The target is an RNase NYN domain-containing protein from Ruegeria.

Target sequence: MASAILFVRAWFRWRRANTWIIVDGSNVMHWKEGTPDLGTLKKVLETLKQAGFKPGVMFDANVGYKVEGHYMNDRTLSRALGLRAKQVMVAPKGTPADPLILQAARDSKARIVTNDRFRDWVDEFPDVLNADRLVKGGFRKDQLWFSL

Starting minibinder sequence: DDNDPTFEGFFARLKHVFRAAEEFRRRRLRKFERRHGDGSTPEGRRKRRAFDRKMKRATRDLLYSFRRVHRGPRLSREEIRAFALDHLEEAYAQ

Folding the sequences together gives this model.
């Protein structure tokens, strides 16, 4: 049983934050030394789930080519990440993922895990980007950190 | 479900939009190929590139419109499909 302090902190964090969280998969998969890796992303997702979040992951169409050299759809990616298919979205070829990520966050009132600032989209999504919804993070000496 | 206002509902609805767009693209491509062939000649390749550009713009405009006008749980799968196909018919005719 977690200590009373840990339960209180997790409870207030969960109560203040939406249980939903959007993960910029194409960004986060590069967090460890800039190398595209689904294992890196899976570690981030597992940590978010342990913190009580329900993650949704958005990818651009290039993800499969970057990690395995061929196209990968949402079902293949969800199995690799230990998620349900409805938790994963792959943007169509030629479609930028950024506005889809931002729209998903707007609709669900969720924070976004990414190191991208989405500067090109501030005029279209001021309600998301001016509301301090971005959660930065990375790996420091193999230790995952977030700017929560 | 598909009408869920969460990100799972949005992802599901967006996947229905993409499926409708792909259905529309395939239908138009068959019509294009009946009229202009498979695009193996220089003129055929030029016309195929124009078709691809037109389809890409129509799909982009559809996704932009869907992001602005979707109202969460009220749209059924069938209504989303109808919205997408109607939009693509309009945008592609331009």

All structures and binding outcomes here are computed predictions, and none has been tested by experiment.

## Mutant 1: F7->T and F11->M

Q: What do the binder mutations F7->T and F11->M do to predicted affinity?

A: They reduce it sharply, so the starting design remains the incumbent, our best so far. In the binder's first helix, F7 rests against a target patch including W20 and I22, while F11 lies against target G56 to M58 and Q87 to M89. The mutant cannot be placed reliably on the target. Lost hydrophobic packing is a plausible cause, but neither mutation can be blamed alone.

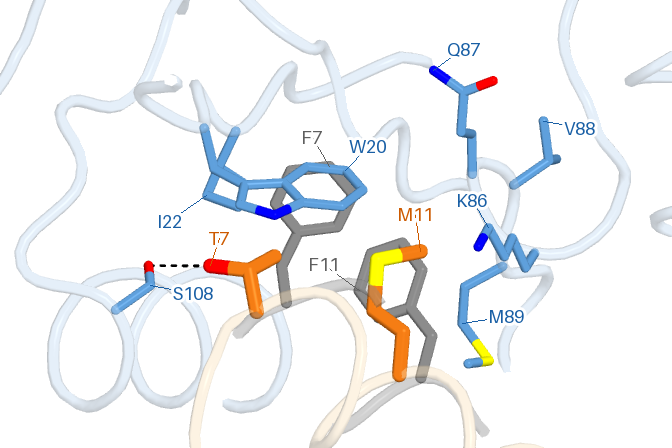
F7->T and F11->M, with old side chains in gray, new ones in orange, and target residues including W20, I22, V88 and M89 in blue. Only one of the repeated predictions is pictured each time, with dashes for its possible hydrogen bonds; the discussion ignores those that don't recur across predictions.

## Mutant 2: K15->I and Y64->H

Q: Is K15->I with Y64->H a predicted gain, a loss, or neutral for binding?

A: A large loss. Binder K15, in the first helix, forms a salt bridge with target D74 and hydrogen bonds to the target backbone at A85 and V88. Binder Y64, in the second helix, only grazes target E124. No dependable bound structure emerges for the mutant. Isoleucine cannot make lysine's polar bonds, which suggests an explanation, though the mutations are not tested separately.

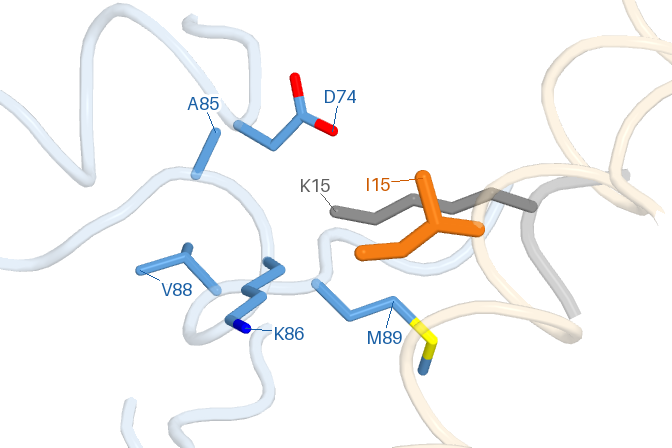
K15->I beside target D74, A85, V88 and M89.

## Mutant 3: F11->Y and R67->E

Q: Is modelled binding worse or better with F11->Y and R67->E?

A: Worse, and the mutant's placement is uncertain. Tyrosine adds a hydroxyl where binder F11 fits against the target's strands, while glutamate reverses the charge of binder R67, a second-helix residue touching target Q103. Either could be costly.

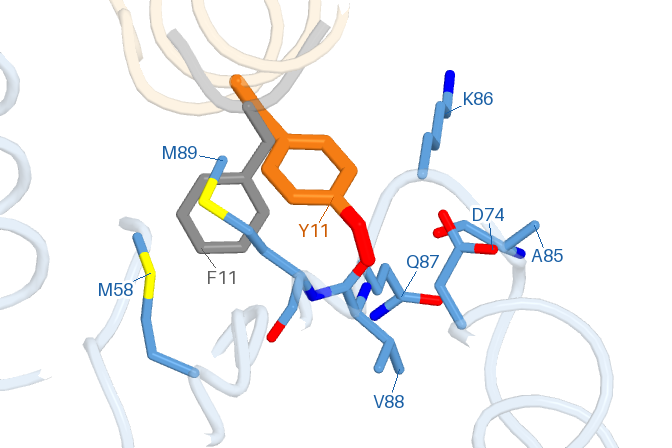
F11->Y with target M58, Q87, V88 and M89.

## Mutant 4: F10->A

Q: Would you expect F10->A to destabilise the complex?

A: Yes, it is predicted to be much less stable. Binder F10, in the first helix, leans on target Q103 and A104. Alanine removes the ring, and the binder no longer settles into a trustworthy position. This design appears to depend on that packing.

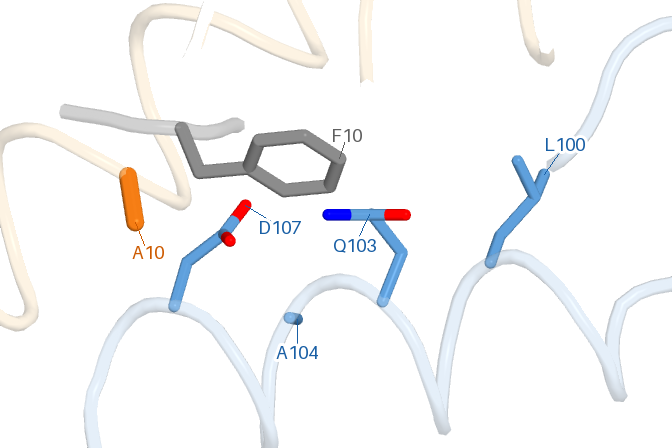
F10->A opposite target L100, Q103, A104 and D107.

## Mutant 5: F7->V

Q: What is the net effect on binding when the incumbent takes F7->V?

A: A large predicted gain, and this mutant becomes the incumbent. Valine keeps the contacts with target W20 and I22 while giving up those with K54, P55, G56 and Q87. A longer contact list is therefore no guarantee of a better fit. A compact hydrophobic side chain may let the helix seat more comfortably. Threonine is similar in size, but it is polar and was tried only alongside F11->M.

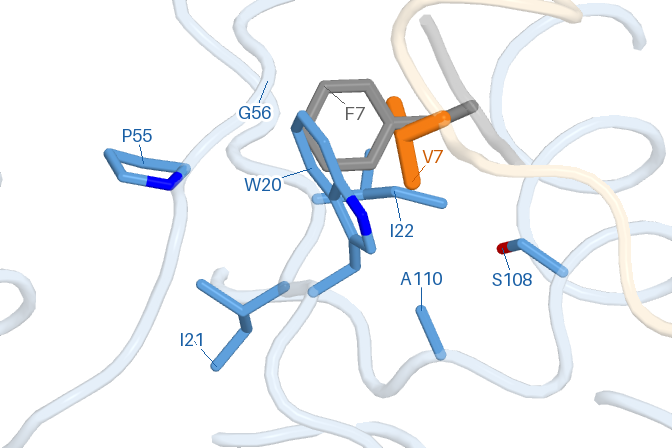
F7->V near target W20, I22, P55 and G56.

## Mutant 6: P5->Y

Q: What does P5->Y do to predicted affinity?

A: It leaves it about the same, and the incumbent stays. Binder P5, in the opening loop, sits against target D107. Tyrosine only brushes target D107 and S108, while binder R71 picks up a salt bridge to that aspartate. The changes may offset each other.

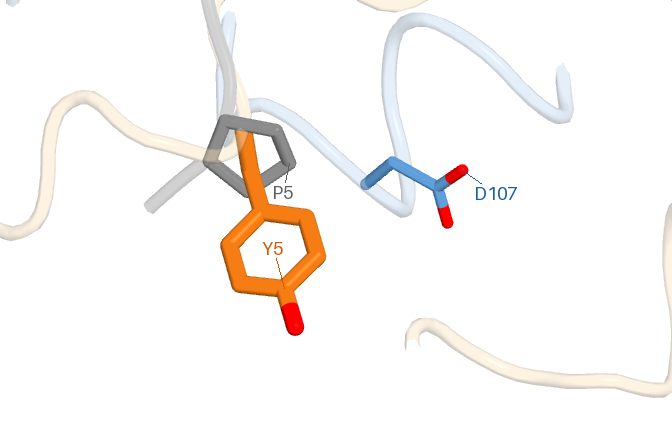
P5->Y next to target D107.

## Mutant 7: R13->N

Q: How would you label R13->N for binding: gain, loss or neutral?

A: Neutral in the prediction, so it is not kept. Binder R13, in the first helix, forms a salt bridge with target D107, whereas asparagine makes no lasting contact with the target. The bridge seems dispensable, as is common when water competes for charged groups.

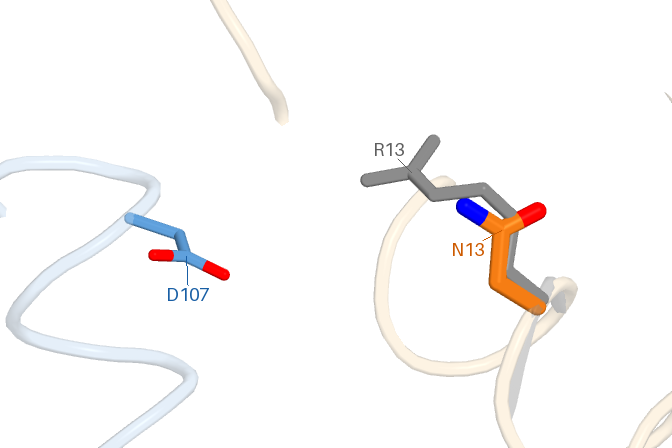
R13->N with target D107.

## Mutant 8: R67->L

Q: Is computed binding worse or better with R67->L?

A: Neither, and the incumbent stands. There, binder R67 touches target Q103 and pairs with target E124. Leucine retains the first contact but loses the salt bridge, while binder L63 gains packing against target L100. Either the bridge contributes little or the packing compensates.

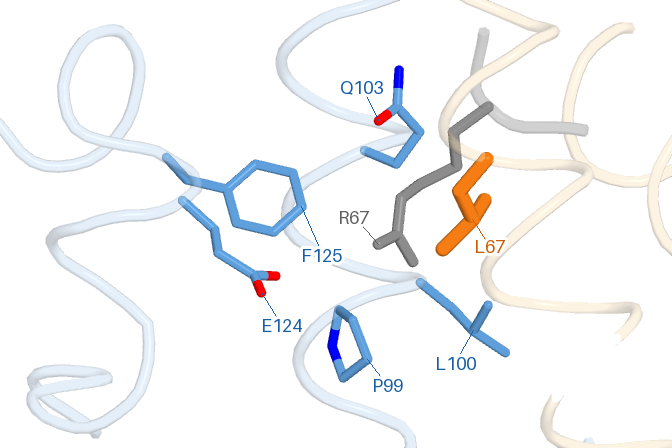
R67->L among target L100, Q103, E124 and F125.

## Mutant 9: L14->I

Q: Would you expect L14->I to destabilise the complex?

A: No, predicted stability is about the same, and leucine stays. At this position in the binder's first helix, both isomers contact target M89 and L100. The hydrophobic patch apparently accepts either branching pattern.

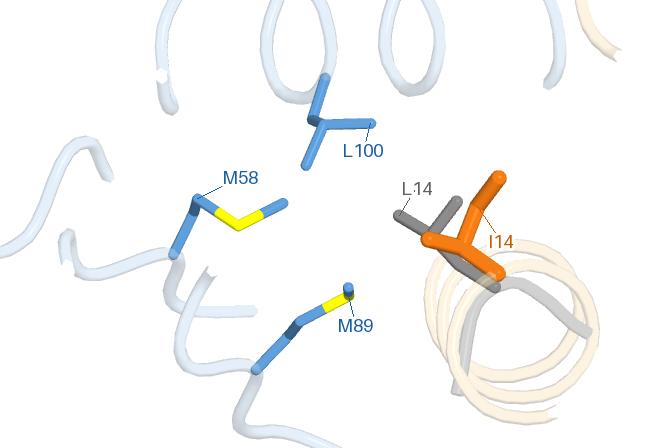
L14->I beside target M58, M89 and L100.

## Mutant 10: P5->D and R67->A

Q: What is the net effect on binding of P5->D together with R67->A?

A: Essentially none is predicted, and neither is adopted. Binder D5 puts a negative charge near target D107, and binder A67 keeps contact with target Q103 but cannot pair with E124. Elsewhere, binder Y64 gains contact with target P99, and binder L14 loses target L100. Several changes look unfavorable, so the contacts do not readily explain the tie.

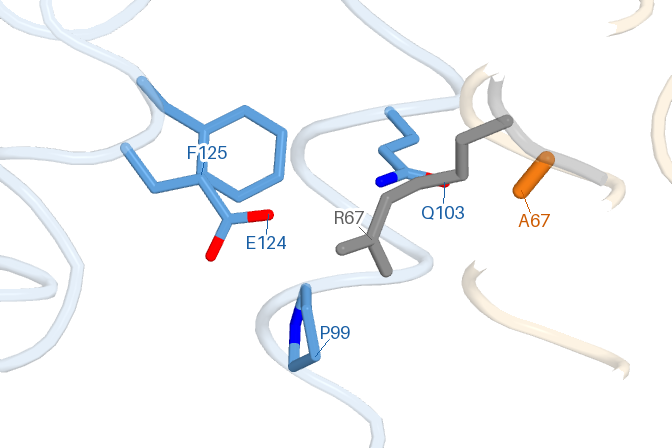
R67->A with target P99, Q103, E124 and F125.

## Mutant 11: R67->T

Q: What does R67->T do to expected affinity?

A: It leaves it roughly unchanged, so arginine remains. Threonine also keeps contact with target Q103 and gives up the salt bridge to E124. Together with leucine and alanine, it suggests that binder position 67 does not need a positive charge.

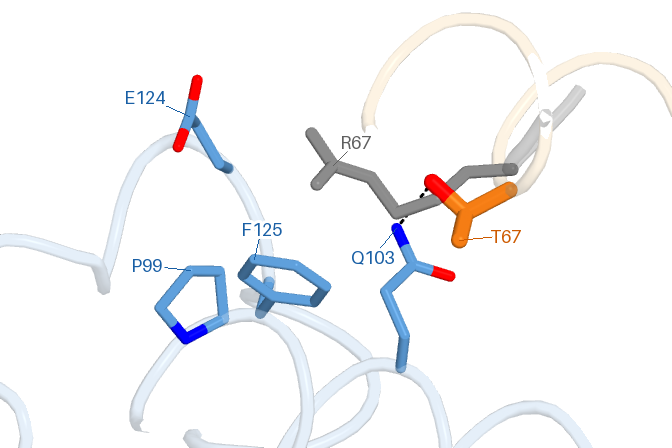
R67->T near target P99, Q103, E124 and F125.

## Mutant 12: F10->K

Q: Is F10->K a gain, a loss, or neutral for modelled binding?

A: A large loss. In the incumbent, binder F10 contacts target Q103, A104 and D107. Lysine loses Q103, keeps A104 and forms a salt bridge with D107, while binder K56 reaches target G94. The new bridge may not repay the cost of drawing a charged side chain out of water and into the interface.

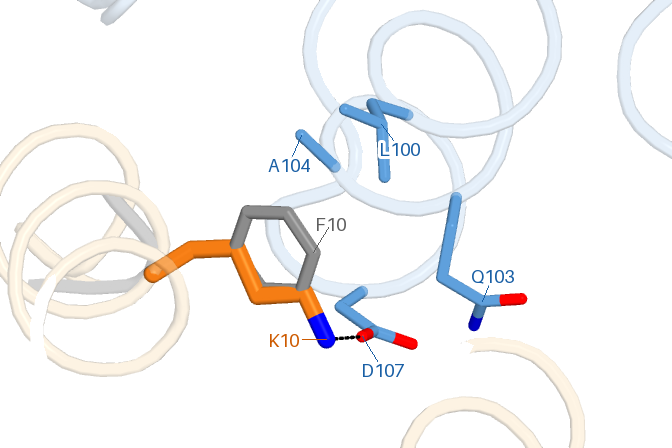
F10->K facing target Q103, A104 and D107.

## Mutant 13: F10->A with V7 present

Q: Is predicted binding worse or better with F10->A, now that the incumbent carries V7?

A: Better, and this mutant becomes the incumbent. Alanine keeps target A104 and D107 but loses Q103. Binder F11 now reaches target A104, binder Y64 rests against target E124, and binder R74 hydrogen bonds to the backbone of target D107. Binder K15 loses its bond to target A85.

The same mutation was strongly unfavorable alongside F7. Perhaps small side chains at both 7 and 10 let the helix settle in a way that the ring at 7 prevents. A mutation's effect can depend on its neighbours.

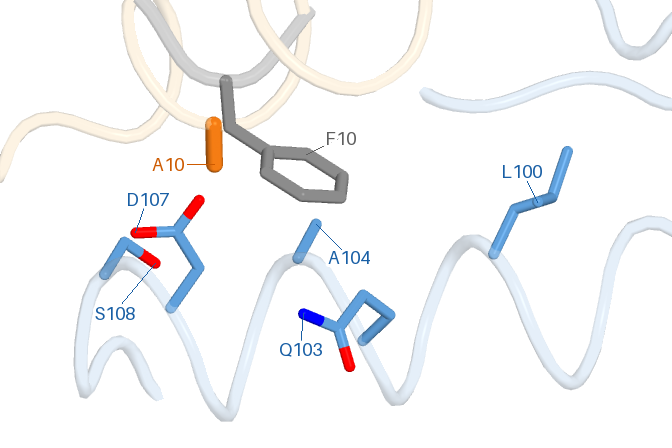
F10->A with target Q103, A104, D107 and S108.

## Mutant 14: R67->T with V7 and A10 present

Q: Would you expect R67->T to destabilise this incumbent's complex?

A: No, computed stability again hardly moves, and the mutation is not kept. Threonine preserves contacts with target Q103 and F125. The salt bridge to target E124 disappears, but a backbone hydrogen bond to target R106 appears, and binder L63 meets target L100. The position still looks tolerant.

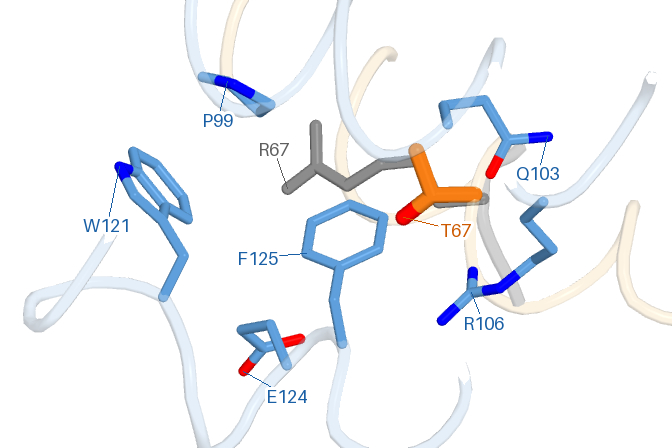
R67->T among target Q103, R106, E124 and F125.

## Mutant 15: F18->Q and L63->F

Q: What is the net effect on binding when the incumbent takes F18->Q and L63->F?

A: A predicted gain, and both are carried forward. Binder F18, in the first helix, covered target M89, P92, T95 and L100. Glutamine keeps P92 and hydrogen bonds to the target backbone at V90. In the second helix, binder L63 only skimmed target T95, whereas F63 lies against target P92, T95 and L100. Binder K15 regains its bond to target A85, and binder F66 and R67 gain contacts with target Q103 and P99, respectively.

The new ring seems to take over much of the old ring's patch, leaving position 18 free for a polar bond. Neither mutation is tested alone, so the credit belongs to the pair.

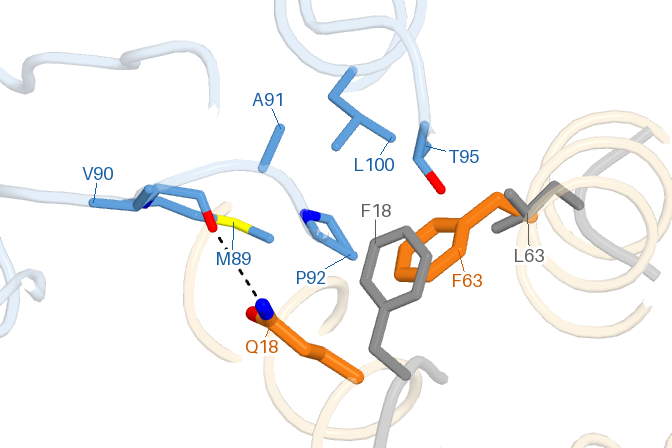
F18->Q and L63->F around target V90, P92, T95 and L100.

## The overall best design

The best design carries F7->V, F10->A, F18->Q and L63->F. It is predicted to bind far better than the start, and its interface is modelled with confidence.

Its sequence: DDNDPTVEGAFARLKHVQRAAEEFRRRRLRKFERRHGDGSTPEGRRKRRAFDRKMKRATRDLFYSFRRVHRGPRLSREEIRAFALDHLEEAYAQ

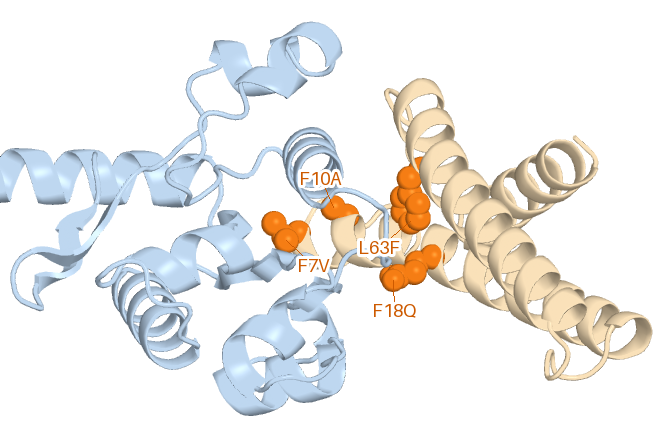
The whole final complex, with the target in pale blue, the binder in pale orange, and side chains that differ from the start as orange spheres.

## What this target wants

The predictions favor a first helix with a compact hydrophobic residue at binder position 7, against target W20 and I22, and alanine at 10 once that valine is present. They support keeping binder F11 against the target's strands and binder K15 beside target D74, although both were changed only in double mutants. Leucine or isoleucine serves at binder position 14. Around target V90 to L100, they favor a hydrogen-bonding glutamine at binder position 18 paired with an aromatic ring at 63.

Binder positions 5, 13 and 67 look forgiving, and the salt bridges from the latter two appear optional. The predictions argue against phenylalanine at 7, especially with alanine at 10, against lysine at 10, and against the tested combinations that replace binder F11 or K15.